A methionine, set among strands that also carry a tyrosine and a tryptophan, marks the site examined here on a ParB/Sulfiredoxin domain-containing protein from Alphaproteobacteria. No experimental measurements were used; all structures and binding effects were computational predictions.

Target sequence: MQTLKIKRYRVPVIGLQKHVDPLKGRLWGCDAITEAEIRTAVAARQFETEAWDSASANLQGPSGRDFHIRRVAHFVESGLPNDKHSIQLDLQRQPDGSEIGVMNGNHRIAAAIVRGDAHVEALLYVWDRVDISRLLPGAVET

Starting nanobody: QVQLQESGGGLVQPGGSLRLSCAASGTIDSNNALGWYRQAPGKERELVASILPGGRLHYAESVEGRFTISRDNVKNTLYLQMNSLKPEDTAMYYCRDMLEESWGQGTQVTVSS

Folding the sequences together gives this model.
Amino acid sequence: MQTLKIKRYRVPVIGLQKHVDPLKGRLWGCDAITEAEIRTAVAARQFETEAWDSASANLQGPSGRDFHIRRVAHFVESGLPNDKHSIQLDLQRQPDGSEIGVMNGNHRIAAAIVRGDAHVEALLYVWDRVDISRLLPGAVET
Amino acid sequence: QVQLQESGGGLVQPGGSLRLSCAASGTIDSNNALGWYRQAPGKERELVASILPGGRLHYAESVEGRFTISRDNVKNTLYLQMNSLKPEDTAMYYCRDMLEESWGQGTQVTVSS
């Protein structure tokens, strides 16, 4: 039996990167996206302001790669919003064997990596017996 | 600030069905974590079912296969379809946004012959 607690944390990006790296492209079914491509999109002002789930067309696979670049570029330029609909992390084992799932916020995590942010604000979905300090050293409840 | 109002409870025989509703005063969407809880007399409140961001569903083992949580974002309503009801499902049922700390009045479900 499991219980679930939802808590807001400030999470070190370096630690989060050990569990998730959206720029590798696997979750989007595309080739890895480089920080240089994101910076080029920012310099060219190529931004996608619409959220993933509101965009038309199939964004899974190689044809969606440019959308993801423009979406990450948007957050690099505008900054990461800090509200309850921000980054949301599921602290339990995922089907691919990773210990943290991203339920929302993959583009924002990618943007934080490109920006070199030290931390992100995230809602952590903490199941019974999960040791936050082991999974995300330095994460602090806010 | 989203306020939630439960309804649809009642008295039902074992094996029966009920559908609970949870009307929201504000907008709910796929980024909300929404849940149904229940509290039987003398027991602690327990999470029964939840729909998490991205549409991930979770059910307590005691209700899995019998209860179904769903959401209608147009009507701003959360539902709990309860089938094959048992006397041990008798409880006050509550819905809420799982980030909120306050509880509504709840809706009573009583399963008895």

Residues were numbered sequentially along each chain, not by an antibody scheme. Each design was made from and compared with the reference, the best binder up to that point.

For the N31F/A33G/L99M variant, predicted affinity declined. In the starting nanobody, Asn31 of CDR1 lay against target His85 and hydrogen-bonded to target Asn104 and, through its backbone, Gln88. Ala33 touched target Tyr125, and Leu99 of CDR3 met target Ile6, Lys84 and Leu123. The variant could not be placed reliably, and no single change could be blamed.

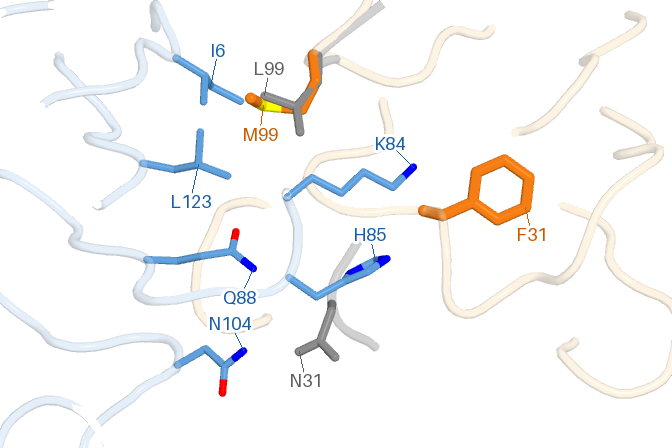
N31F/L99M, overlaid on the reference pose, near target Ile6, His85, Asn104 and Leu123, with old side chains gray, new ones orange and target residues blue. Each close-up shows one of several predicted models, with close polar atoms joined by dashes; the text goes by what most predictions agree on, which may be fewer bonds.

The N32L/L52I variant was predicted to bind worse. Asn32 had only grazed target His85, whereas Leu52 of CDR2 had rested on target Leu4, Met103 and Tyr125. Isoleucine branches closer to the backbone and may have fitted this hydrophobic patch less well, although no dependable pose was available to show it.

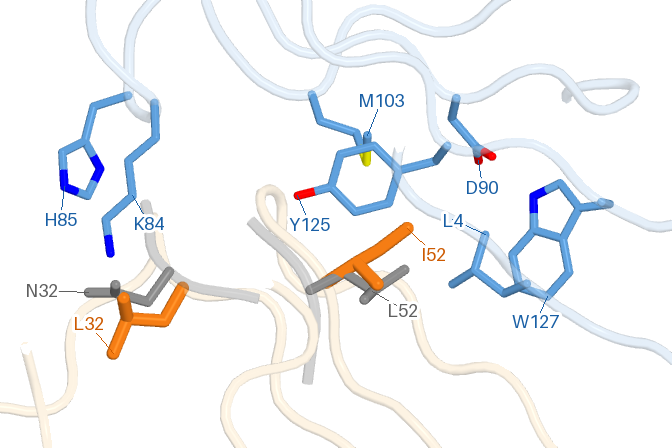
N32L/L52I with target Leu4, His85, Met103 and Tyr125.

Once N31L/E101G was introduced, the modelled interaction strengthened, and this design became the reference. Leu31 kept the contact with target His85 and the backbone bond to Gln88, and packed against target Asn104 instead of hydrogen-bonding to it. Elsewhere, framework Glu46 reached target Met1, and Arg56 bonded to the backbone of target Val102. Binder position 101 made no lasting contact before or after, which pointed to the leucine, but neither change was tested alone.

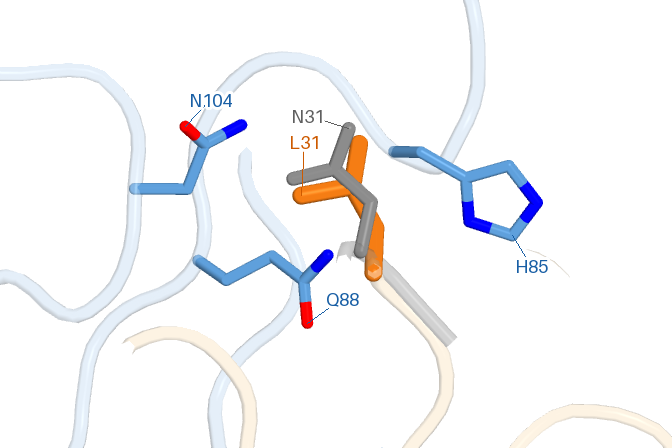
N31L with target His85, Gln88 and Asn104.

With S50Y/R56Y, the binder ranked far below the reference in predicted binding and had no reliable pose. In CDR2, Ser50 had brushed target Trp127, while Arg56 had lain on target Met103 and hydrogen-bonded to target Gln94 and the Val102 backbone. A rigid tyrosine probably could not reproduce the reach and multiple donors of arginine, and a ring at position 50 may have added crowding.

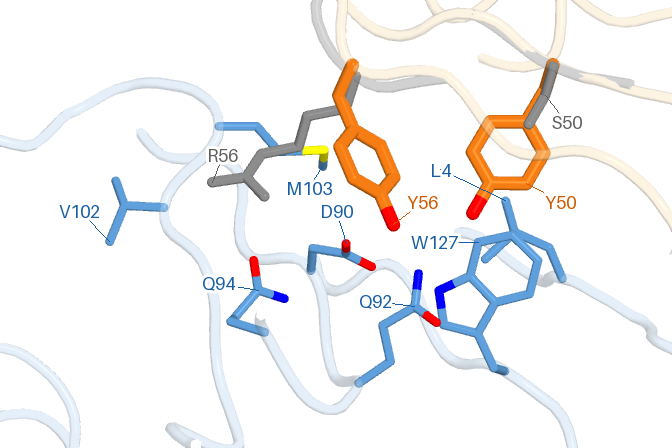
S50Y/R56Y, overlaid on the reference pose, near target Gln94, Val102, Met103 and Trp127.

For L31V/L52Y/Y59A, computed affinity fell sharply, and the binding mode became uncertain. The changes shortened Leu31 beside target His85 and Asn104, enlarged Leu52 against target Leu4, Met103 and Tyr125, and removed the Tyr59 ring, which had scarcely reached target Gln2. Crowding at position 52 was a plausible but unisolated cause.

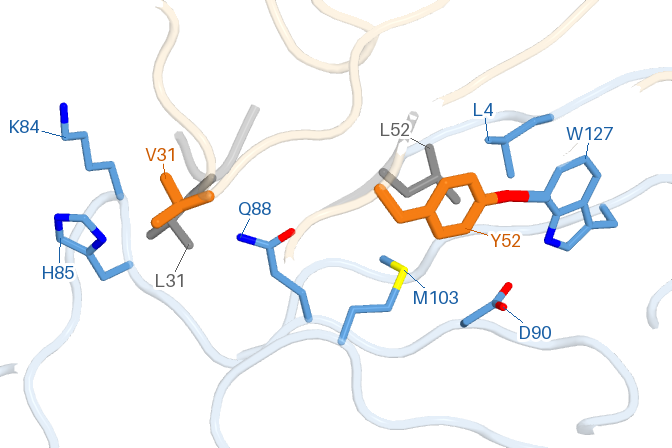
L31V/L52Y with target Leu4, His85, Gln88 and Met103.

The G54A variant was predicted to bind better and became the reference. Gly54 of CDR2 had hardly met target Met103, whereas alanine packed against it. The added methyl group apparently supplied useful nonpolar contact and may also have stiffened the loop. The gain came even though Pro53 lost contact with target Gln88 and Arg56 lost its bond to target Val102.

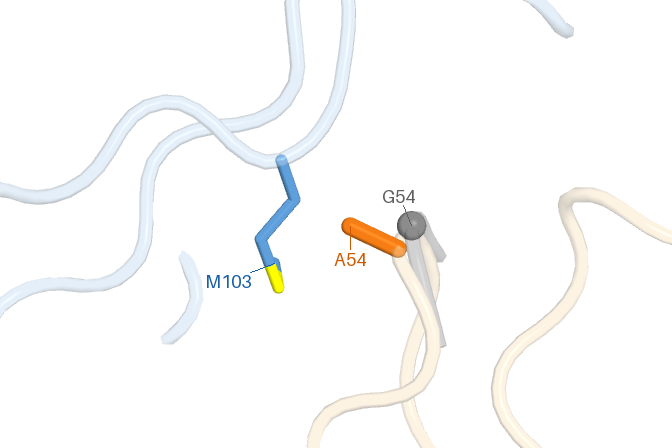
G54A with target Met103.

Once D29H/M98Y was introduced, the predicted interaction weakened. Asp29 of CDR1 had formed a salt bridge with target Lys84; histidine leaned on target His85 instead. In CDR3, Tyr98 kept the methionine's contact with target Leu4 and added Ile6, while Leu99 gained target Leu123 and Glu100 paired with target Lys84. These additions did not bring a better result, perhaps because the lost charge or the bulkier ring cost more.

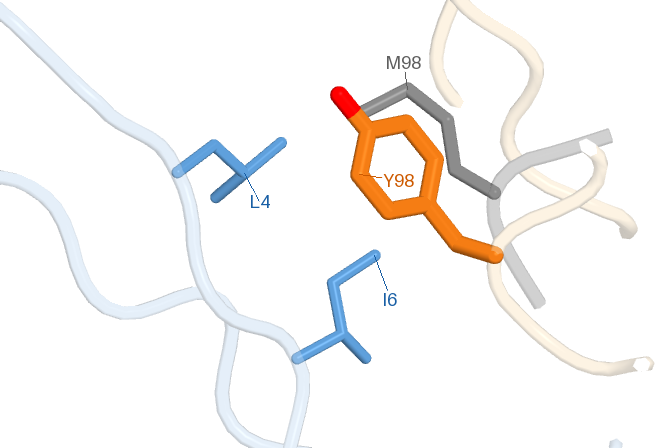
M98Y with target Leu4 and Ile6.

With P53H, the nanobody was expected to rank far below the reference as a binder. Pro53 of CDR2 had sat against target Met103 and Tyr125, and the variant yielded no trustworthy pose. Proline offers a compact nonpolar ring and restrains the backbone, and histidine presumably replaced neither property.

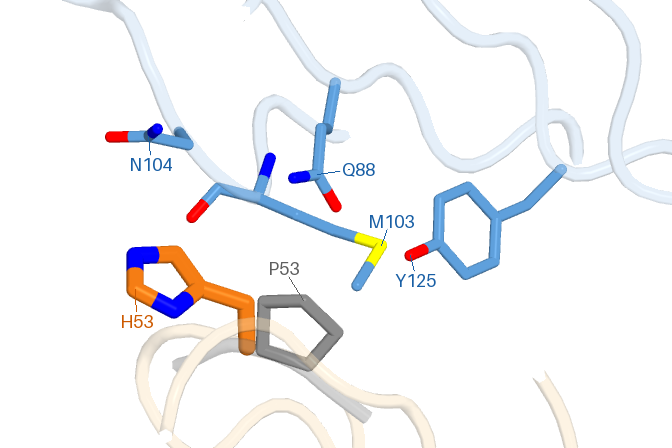
P53H with target Gln88, Met103, Asn104 and Tyr125.

For M98G, predicted affinity dropped steeply, leaving the complex poorly defined. Met98 had covered target Leu4. Glycine removed that hydrophobic side chain entirely and may also have loosened CDR3.

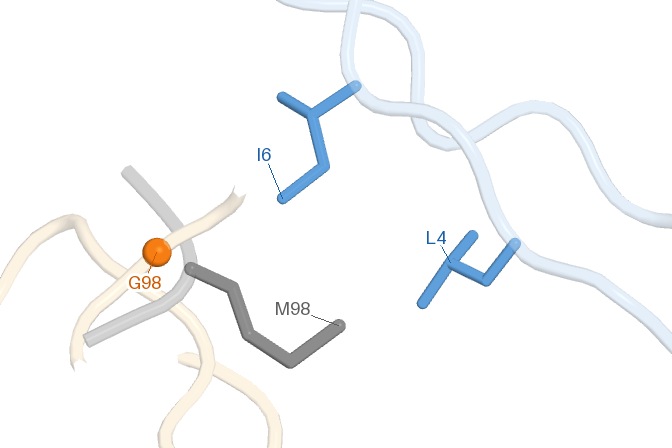
M98G, overlaid on the reference pose, near target Leu4 and Ile6.

The D29N/P53Y/R56N variant was computed to bind much worse and could not be positioned with confidence. It neutralized the binder's side of two salt bridges, Asp29 to target Lys84 and Arg56 to target Asp90, and put a large ring where Pro53 had met target Met103 and Tyr125. Any of these could have contributed.

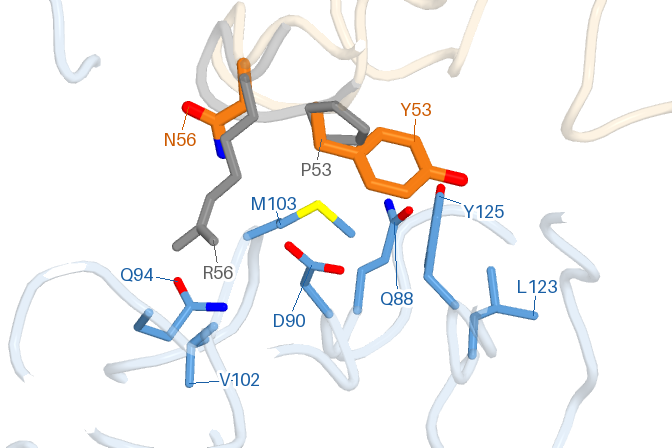
P53Y/R56N, overlaid on the reference pose, near target Asp90, Gln94, Met103 and Tyr125.

Once S50A/L57I/L99I was introduced, the modelled interaction strengthened, and all three changes were carried forward. In the reference, Leu99 had packed only against target Ile6; isoleucine also reached target Leu123, and neighbouring Glu100 gained a salt bridge with target Lys84. Ala50 gave up the serine's faint contact with target Trp127, and position 57 had no steady contact in either form. A better aliphatic fit at position 99 was the simplest reading, though indirect effects of the other changes remained possible.

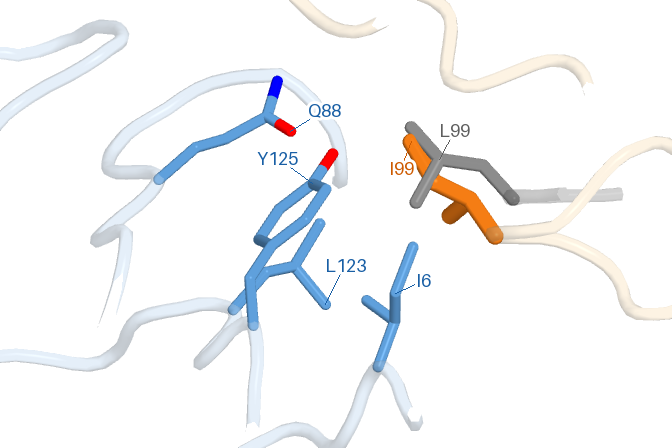
L99I with target Ile6, Gln88, Leu123 and Tyr125.

With A54F/R56N/M98V, predicted binding lay far below that of the reference, and no clear pose emerged. Phenylalanine may have been too large for the place of Ala54 on target Met103. Asparagine was probably too short to replace Arg56 at target Asp90 and Gln94, as valine may have been to replace Met98 at target Leu4.

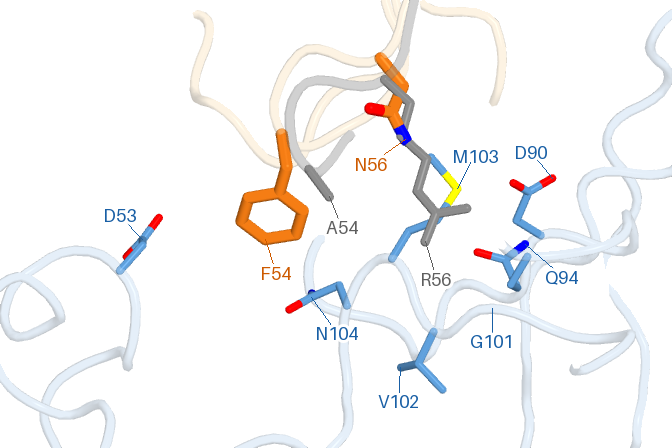
A54F/R56N with target Asp90, Gln94 and Met103.

For R56G/E100Q, computed affinity declined greatly, again without a settled pose. Arg56 had engaged target Asp90, Gln94 and Met103, and Glu100 had paired with target Lys84, so partners in two salt bridges were removed together. Every design lacking Arg56 fared much worse, which suggested a central role, although each carried other changes.

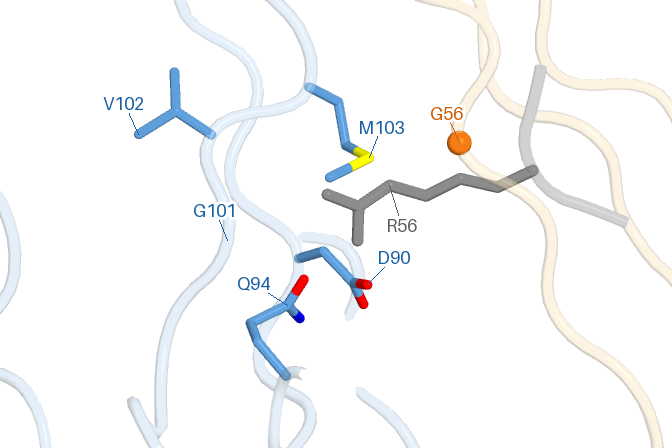
R56G with target Asp90, Gln94 and Met103.

The P53S variant was predicted to bind far worse, and its placement was uncertain. Because small serine failed as histidine had, excess bulk alone could not explain the sensitivity of this position. Proline's backbone restraint, its nonpolar fit against target Met103 and Tyr125, or both seemed to matter.

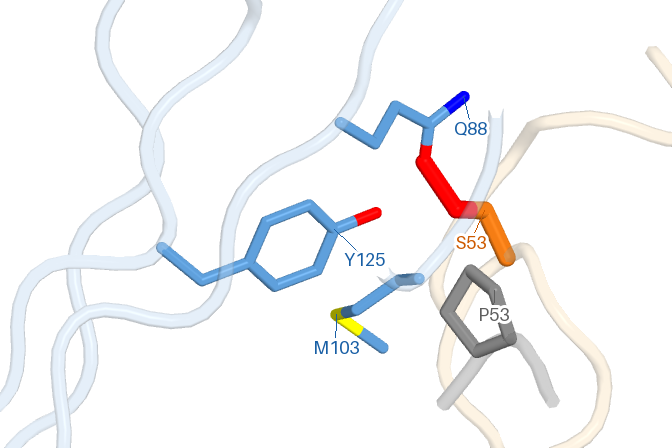
P53S with target Gln88, Met103 and Tyr125.

Once L31R/I99L/E100V was introduced, the modelled interaction weakened greatly. Arg31 still touched target His85 but lost Asn104 and the backbone bond to Gln88. Leu99 only skimmed target Ile6, Leu123 and their neighbours, and Val100 could not pair with target Lys84. Leu52 also left target Leu4, and a new hydrogen bond from His58 to target Gln2 evidently did not compensate.

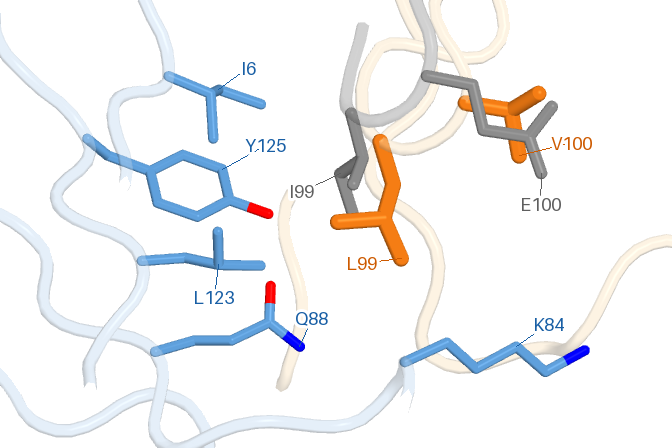
I99L/E100V with target Ile6, Lys84 and Leu123.

The best design overall carried N31L/S50A/G54A/L57I/L99I/E101G. It was predicted to bind far better than the starting nanobody, with a confidently modelled interface.

Final sequence: QVQLQESGGGLVQPGGSLRLSCAASGTIDSLNALGWYRQAPGKERELVAAILPAGRIHYAESVEGRFTISRDNVKNTLYLQMNSLKPEDTAMYYCRDMIEGSWGQGTQVTVSS

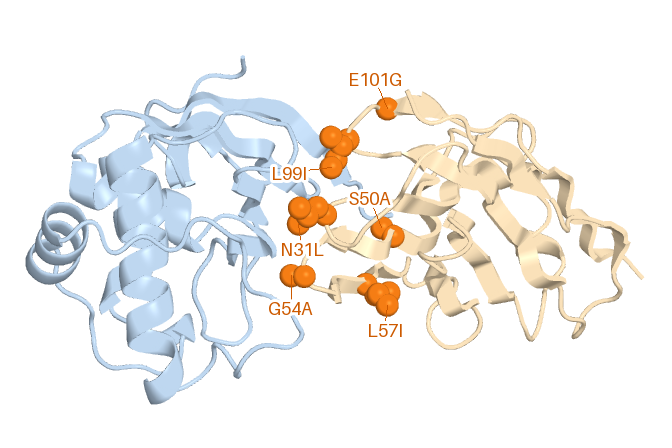
The final complex, with the target pale blue, the binder pale orange and side chains that differ from the start as orange spheres.

Taken together, the predictions favored closely fitted nonpolar side chains over the target's strands. In CDR2, these were Leu52, Pro53 and a small Ala54, which together covered target Leu4, Met103 and Tyr125. In CDR3, they were Met98 on target Leu4 and Ile99 on target Ile6 and Leu123. Binder Leu31, Ala33 and His58 extended the surface to target His85, Tyr125 and Trp127, respectively. The favored charges were Arg56 opposite target Asp90 and Glu100 opposite target Lys84. Single changes argued most directly for keeping Pro53, placing alanine at 54 and retaining a side chain at 98. Combined changes argued, less directly, against removing the paired charges or introducing large aromatic rings at the interface.